# Fitting a nanobody to a helical face of 5-carboxymethyl-2-hydroxymuconate Delta-isomerase

The target is 5-carboxymethyl-2-hydroxymuconate Delta-isomerase, and the binder is a nanobody. The site is a face built from helices, and its chemistry is mixed: acidic side chains sit close to basic ones, with small and greasy residues between them. A binder has to fill the greasy spots while giving the charged and polar groups suitable partners. Every structure and every outcome here comes from a prediction model; nothing has been measured in the lab.

Target sequence: MPHLVILYTGQLDAETNMKVLCRDLADAMLTVVDEAGKQVFPTGGTRVLAYPAPHYAVADGGTAGRKAAQFDNNPHGGSEDYAFVYLNVRMGKGRSDATQKRAGDTLVEVTQKHFADLFAKRHIGITLQIDVGPEVFDNKHSNIHPLFASL

Starting nanobody: QVQLVESGGGSVQAGGSLRLSCAASGNTSRILIMGWFRQAPGKEREGVAALLTINGGTYYADSVKGRFTVSLDNAKNTVYLQMNSLKPEDTALYYCAAGGSLRGLRVLAPETYSYWGQGTQVTVSA

Co-folded model of the target and the binder:
């Protein structure tokens, strides 16, 4: 199970570089530490996977956005189509509320900074959520994790 | 398009202190990291300190840990380097740098940074 999954409306591939966002989010995950200064997301297990939706519907399909673009100097004008980005983080149980908030705030900052210019030019929704829950079963078979065993 | 302007350099005796400032302007909304680098004559540019704008995390070269402190004033878009207990080997041209990507967390590597200031001279006399 990836630690961070991104589902997004596929037109964004022409408007921003999602590969860069994935790299920056993975790097930012590695900076998250708990109250003791211990790394929260293990390096070998950190991954960010982004999935474009080729078919999507968002809200009213663009009607309100088209009207706003027609009738004022809307800073988000010009777009007749909405974009949406959903980021979901799977975090292991046993972390404090403060550690969970630090993780969320860190990743929100990366995401909002990535989309800052686009947010000013078009209608876009961005939602980030952290899910915490016990694994019923967990098996890892990886030749990546041993690269970081001595960390 | 980010512009960086350093200030606060000067001459000081060993054991003294200086505070460098770096004012950032332009489109800073996508900056994820700010760093300080230095280059002595005949030497390679080396990373000194870095600060993550996303969560305030700080990083230091071993040679300056405990003596230098990096900080950020978000309201002024200004990063500072407080340099205490200065030594003659700290003599160098100090550069401010900014990056829009973390590049695998190589925070003290010049390649991580896309924007550079012109530098401010620090001279520490014995």
């Amino acid at each position: 199970m990836p630690h961070l999954v991104i589902l997004y409306t596929g037109q964004l591939d022409a408007e921003t570089n999602m590969k860069v966002l994935c790299r920056d989010l993975a790097d930012a995950m590695l900076t998250v530490v708990d109250e003791a200064g211990k790394q929260v997301f293990p390096t070998g297990g950190t991954r960010v996977l982004a999935y474009p939706a080729p078919h999507y519907a968002v809200a009213d399909g663009g009607t309100a956005g088209r009207k706003a673009a027609q009738f004022d100097n809307n800073p988000h004008g010009g777009s007749e189509d909405y974009a949406f980005v959903y980021l979901n983080v799977r975090m292991g149980k046993g972390r404090s509320d403060a550690t969970q908030k630090r993780a969320g705030d860190t990743l929100v900052e990366v995401t909002q900074k990535h989309f800052a210019d686009l947010f000013a030019k078009r209608h876009i929704g961005i939602t980030l959520q952290i899910d915490v829950g016990p694994e019923v079963f967990d098996n890892k078979h990886s030749n990546i994790h041993p690269l970081f065993a001595s960390l | 398009q980010v512009q960086l302007v350093e200030s606060g350099g000067g001459s000081v005796q060993a054991g003294g202190s200086l505070r460098l400032s770096c004012a950032a302007s332009g489109n800073t909304s996508r900056i994820l990291i700010m760093g300080w680098f230095r280059q002595a004559p005949g030497k390679e540019r080396e990373g000194v300190a870095a600060l993550l704008t996303i969560n305030g995390g700080t990083y230091y070269a071993d040679s300056v840990k405990g003596r230098f402190t990096v900080s950020l004033d978000n309201a002024k878009n200004t990063v500072y380097l407080q340099m205490n207990s200065l030594k003659p080997e700290d003599t160098a041209l100090y550069y401010c740098a900014a990056g829009g990507s973390l590049r695998g967390l190589r925070v003290l590597a010049p390649e991580t940074y896309s924007y550079w200031g012109q530098g401010t001279q620090v001279t520490v006399s014995a």

Residues are numbered sequentially along each chain, not by an antibody scheme. In the starting model, three nanobody loops (CDR1, CDR2 and CDR3) share the work. L32 in CDR1 packs against target D24 and K113. In CDR2, L52 rests on T31, I54 sits among A28, T106, E109, V110 and K113, and N55 hydrogen-bonds to T31 and T106. In CDR3, S101 hydrogen-bonds to D24, L102 and G104 use their backbones to bond D24 and D27, and L105 covers D27, L30 and T31.

This design is the first reference. A mutant replaces it only if its predicted binding is improved.

## L105A

Problem: L105 in CDR3 packs on target D27, L30 and T31. What happens when L105A trims it to a small methyl group?

Solution: Predicted binding is reduced, so the reference stays. A105 touches only L30, and elsewhere L32 loses K113 and S101 loses its hydrogen bond to D24. The likely reason is lost greasy surface, since alanine is too small to cover what leucine covered.

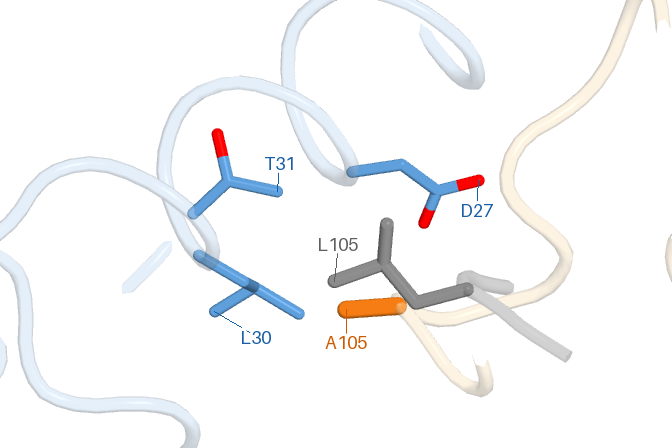
Close-up of L105A with target residues D27, L30 and T31; the old side chain is gray, the new one orange and the target blue. In every panel, a dashed line is a polar contact in that particular model; the discussion ignores those that don't recur across predictions.

## R30K

Problem: R30 in CDR1 lies at the edge of the interface, making only slight contact with target K113, H114 and D117. Does R30K, which keeps the positive charge, change anything?

Solution: Predicted binding is unchanged, and R30 remains in the reference. K30 does form a salt bridge with D117 and packs against it. Opposite charges suit each other here, but the gain in contact brings no visible gain in predicted binding.

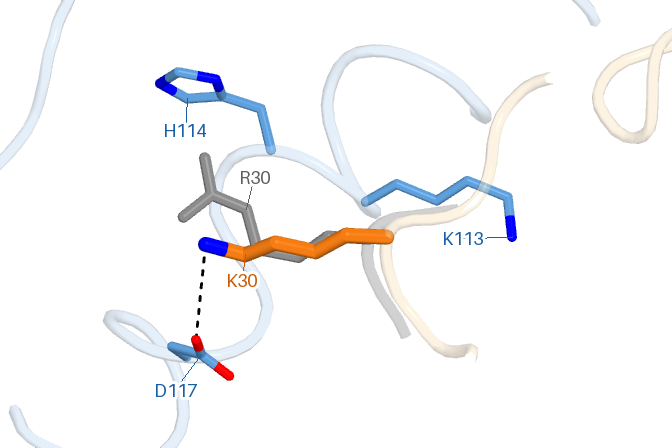
Close-up of R30K with target residues K113, H114 and D117.

## R30D/I54G/G100K

Problem: This mutant changes all three loops. R30 has its slight contacts near D117, I54 fills the spot between target A28, T106, E109, V110 and K113, and G100 in CDR3 just reaches D24. Can the interface absorb R30D, I54G and G100K together?

Solution: Predicted binding is greatly reduced, and the reference is kept. The model no longer places the nanobody with confidence, so there are no new contacts to read. Glycine has no side chain to fill the place of I54, which may well contribute, but the three mutations are not separated.

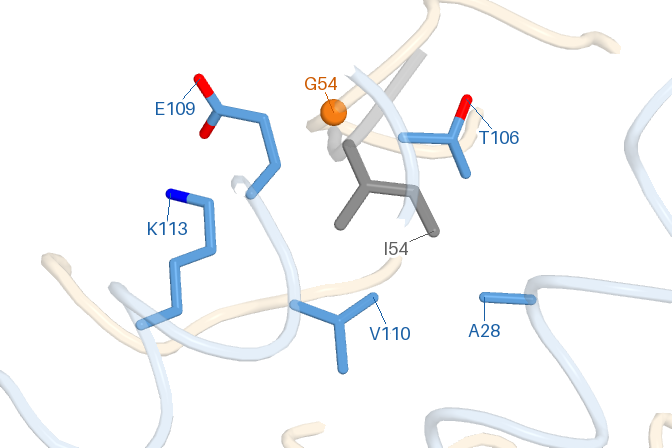
Close-up of I54G, laid onto the earlier design's pose, with target residues A28, T106, E109, V110 and K113.

## N27I/L32M/L52N

Problem: N27 in CDR1 lightly touches target D117, L32 packs on D24 and K113, and L52 packs on T31. What if N27I makes the first greasy, L32M swaps one greasy residue for another, and L52N turns the third polar?

Solution: The reference survives, because predicted binding is greatly reduced. No trustworthy placement remains for any of the three new side chains. One plausible factor is polar N52 replacing a greasy contact, though this mutant cannot say which mutation matters most.

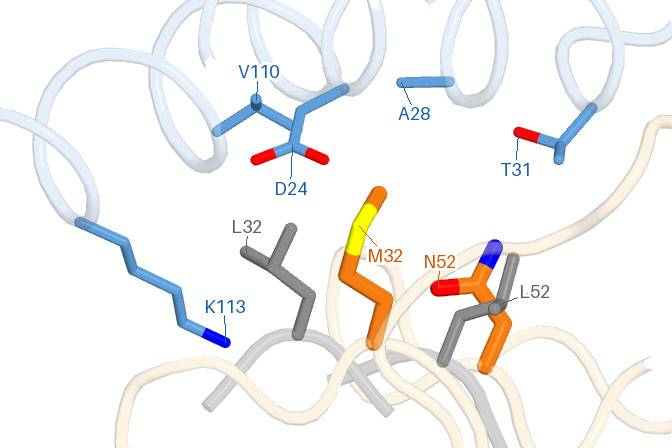
Close-up of L32M and L52N with target residues D24, A28, T31, V110 and K113.

## M34F

Problem: M34 belongs to CDR1 but has no steady contact with the target. Does a larger, aromatic side chain, M34F, make itself felt from there?

Solution: Predicted binding is unchanged, and M34 stays in the reference. F34 finds no steady target contact either, although I54 loses its packing on K113. A residue that does not touch the target probably has little direct influence on binding.

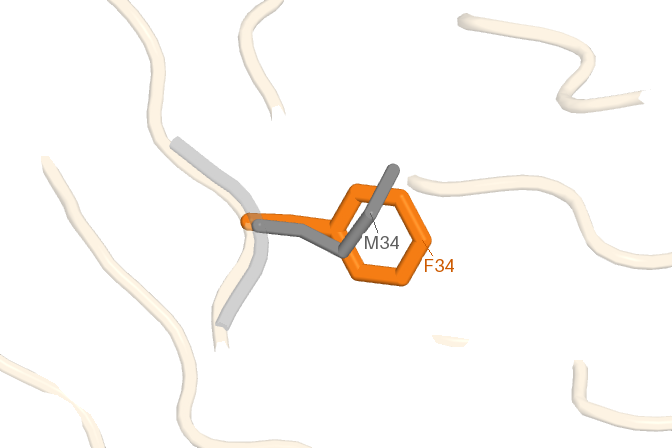
Close-up of M34F, with no target residue close enough to be drawn.

## G100R

Problem: G100 in CDR3 only grazes target D24, an acidic residue. Would G100R supply a useful positive charge?

Solution: It leaves predicted binding unchanged, so G100 is retained. R100 still only grazes D24, and S101 loses its hydrogen bond to that same residue. The charges are compatible, but the model shows no firm contact that would put them to use.

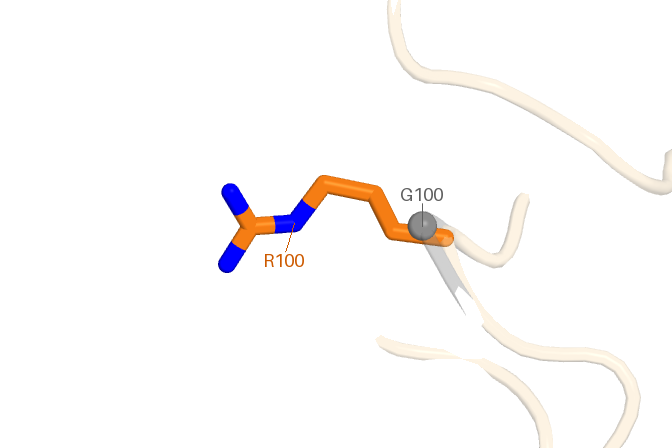
Close-up of G100R, with no target residue close enough to be drawn.

## L32R/G100L/V107L

Problem: L32 packs on target D24 and K113, G100 grazes D24, and V107 in CDR3 has no steady target contact. How does the interface respond to L32R, G100L and V107L at once?

Solution: Predicted binding is greatly reduced, and the mutant is set aside. The pose is no longer confident. R32 would bring a positive charge to a place where L32 met the positive K113, a possible source of trouble, but the mutations are not tested apart.

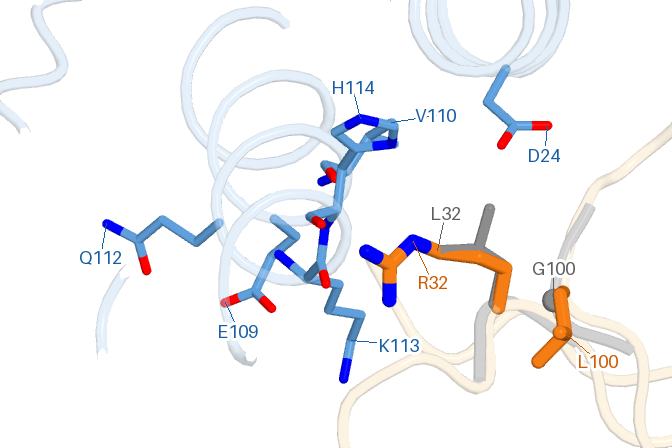
Close-up of L32R and G100L, laid onto the earlier design's pose, with target residues D24, E109, V110, Q112, K113 and H114.

## L32P/L52G/S101A

Problem: L32 packs on target D24 and K113, L52 packs on T31, and S101 hydrogen-bonds to D24. Can L32P, L52G and S101A replace all three?

Solution: The model loses its grip on the complex: predicted binding is greatly reduced, and the reference carries on. Two greasy side chains shrink or change shape while a polar one loses its hydroxyl. The combined loss is a reasonable explanation, with no single culprit identified.

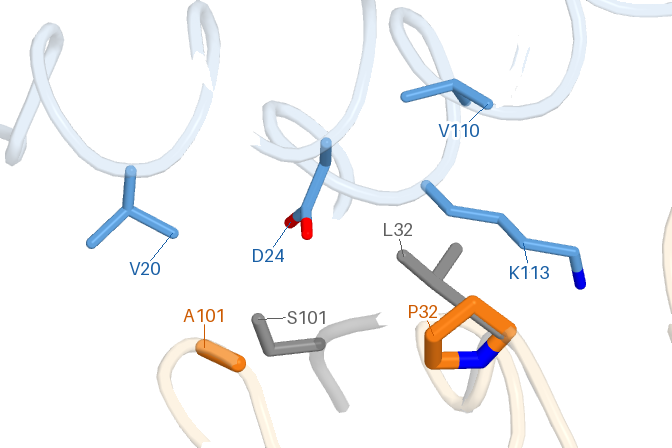
Close-up of L32P and S101A, laid onto the earlier design's pose, with target residues V20, D24, V110 and K113.

## S29Y/S101G/R103N

Problem: S29 in CDR1 lightly touches target K113, A116 and D117. In CDR3, S101 hydrogen-bonds to D24 and R103 lightly touches D27. What do S29Y, S101G and R103N do together?

Solution: Predicted binding is unchanged, and none of the three is carried forward. Y29 packs on A116 and D117, hydrogen-bonds to D117, and bonds K113 through its backbone. G101 and N103 make only slight contacts, and N55 loses its bond to T106. Gains from the larger, polar tyrosine may be offset by these losses.

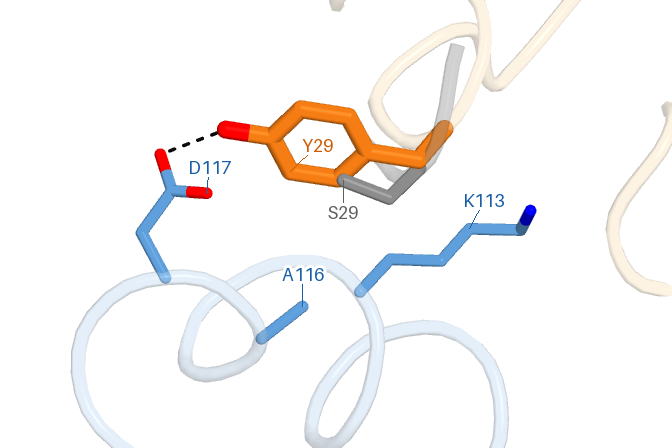
Close-up of S29Y with target residues K113, A116 and D117.

## L32S

Problem: L32 packs on target D24 and K113. What does L32S, a small polar replacement, do on its own?

Solution: Predicted binding is reduced, and L32 keeps its place. S32 has no confident position in the model. Serine is smaller and more polar than leucine, so it probably cannot supply the same greasy packing.

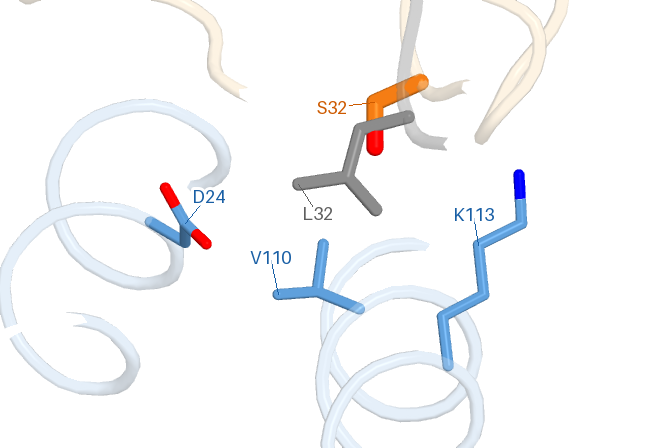
Close-up of L32S with target residues D24, V110 and K113.

## T53F/N55D/Y59M

Problem: All three positions are in CDR2. T53 slightly touches target K113, N55 hydrogen-bonds to T31 and T106, and Y59 slightly touches T31. Can T53F, N55D and Y59M be accommodated?

Solution: Predicted binding is greatly reduced, leaving the reference as it was. No reliable contacts remain. N55D swaps a neutral amide for a negative charge, which may disturb the bonds to the threonines, but bulky F53 and M59 could share the blame.

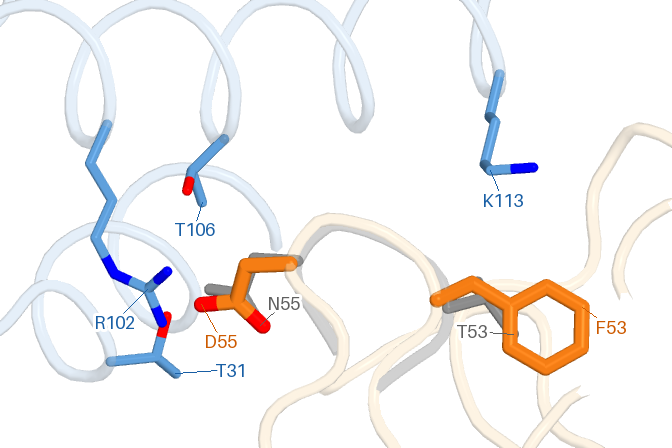
Close-up of N55D and T53F, laid onto the earlier design's pose, with target residues T31, R102, T106 and K113.

## R30K/S101Q/G104N

Problem: R30 lightly touches target K113, H114 and D117, S101 hydrogen-bonds to D24, and G104 bonds D27 through its backbone. What follows when R30K joins S101Q and G104N, which give CDR3 two longer polar side chains?

Solution: Predicted binding is greatly improved, and this mutant becomes the reference with all three mutations. K30 forms a salt bridge with D117, Q101 packs on V20, and N104 packs on and hydrogen-bonds to R23 while keeping its backbone bond to D27. The added reach of the CDR3 side chains may help. R30K alone changed nothing, but the credit cannot be divided further.

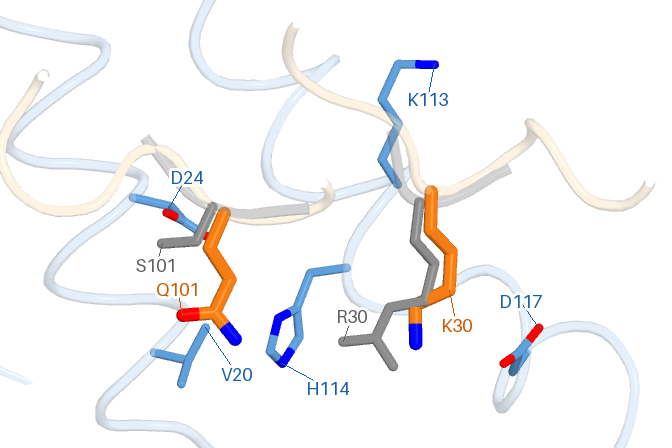
Close-up of R30K and S101Q with target residues V20, D24, K113, H114 and D117.

## N55T

Problem: In the new reference, N55 hydrogen-bonds to target T31 and packs on T106. Is N55T, which is also polar but shorter, an adequate substitute?

Solution: Predicted binding is greatly reduced, so N55 stays. The confident pose disappears with this one mutation. Threonine lacks the amide of asparagine, and that group is probably what the site misses.

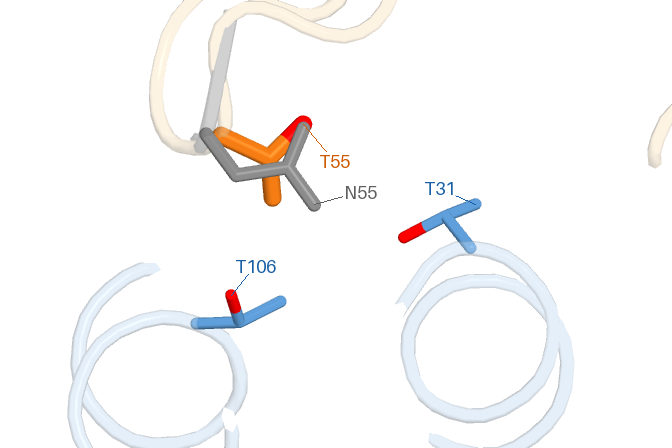
Close-up of N55T, laid onto the earlier design's pose, with target residues T31 and T106.

## G100E

Problem: G100 still only grazes target D24. What does G100E do by placing a negative charge near an acidic residue?

Solution: Predicted binding is improved, and G100E joins the reference. E100 itself makes only slight contact with D24, and N104 loses its hydrogen bond to R23. The contacts do not explain the gain, and simple charge pairing with D24 would argue against it.

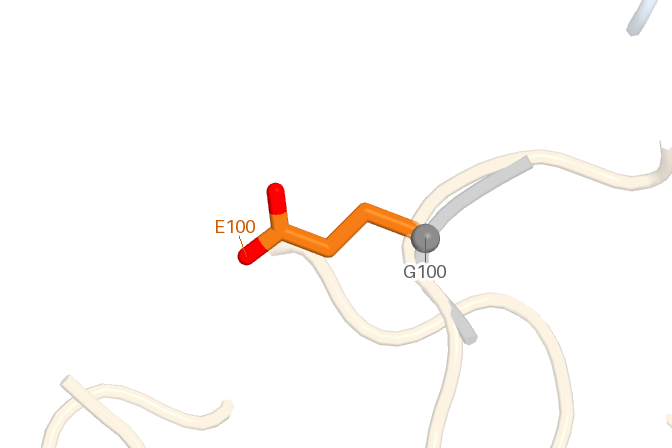
Close-up of G100E, with no target residue close enough to be drawn.

## L52A/Q101S/N104G

Problem: L52 packs on target T31, Q101 packs on V20, and N104 bonds D27 through its backbone. What happens when L52A trims the leucine while Q101S and N104G restore the starting residues?

Solution: Predicted binding is greatly reduced, and the reference stands. None of the three positions keeps a confident contact. Alanine offers less greasy surface than leucine, a likely part of the loss, but the reversions in CDR3 may matter too.

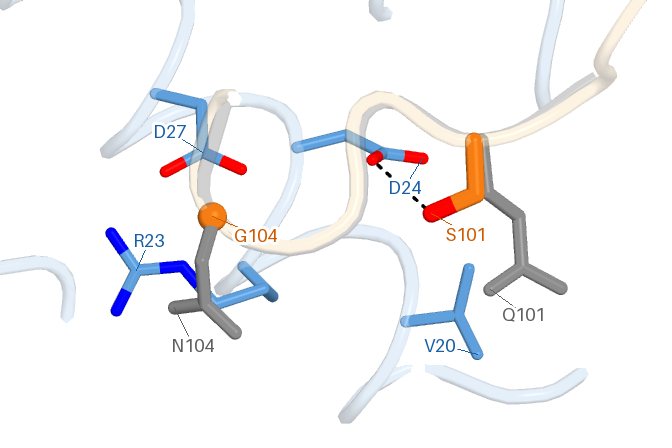
Close-up of N104G and Q101S with target residues V20, R23, D24 and D27.

## The final design

The overall best is the starting nanobody with R30K/G100E/S101Q/G104N. Its predicted binding is greatly improved over the start, and its modelled interface is confident.

Final nanobody: QVQLVESGGGSVQAGGSLRLSCAASGNTSKILIMGWFRQAPGKEREGVAALLTINGGTYYADSVKGRFTVSLDNAKNTVYLQMNSLKPEDTALYYCAAGEQLRNLRVLAPETYSYWGQGTQVTVSA

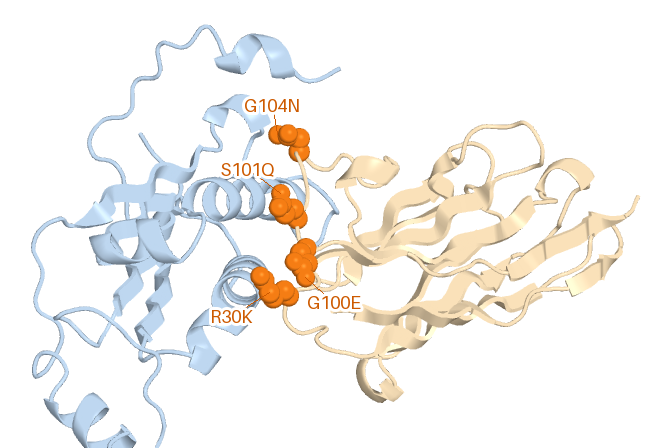
The whole final complex, with the target pale blue, the binder pale orange and the side chains that differ from the start shown as orange spheres.

## What this target wants from a binder

The predictions favor a greasy core with polar and charged groups around it. L32 and L105 have the clearest support as greasy residues, since L32S and L105A each reduce predicted binding alone. L52 on T31 and I54 among A28, T106, E109, V110 and K113 appear to want greasy side chains too, but their replacements were only tried alongside other mutations.

N55 is the most exacting polar position: even threonine is a poor stand-in, so asparagine is best kept. Near D117, a positive residue at position 30 is sensible, with lysine and arginine about equal when swapped alone. In CDR3, Q101 and N104 belong to a favorable combination, though their separate shares are unknown. At position 100, glutamate is favored in the later reference, for reasons the contacts do not reveal.

What to avoid is shrinking the greasy contacts or making them polar, and replacing N55. A new contact is no guarantee either: K30 and Y29 both gained partners in mutants whose predicted binding did not change.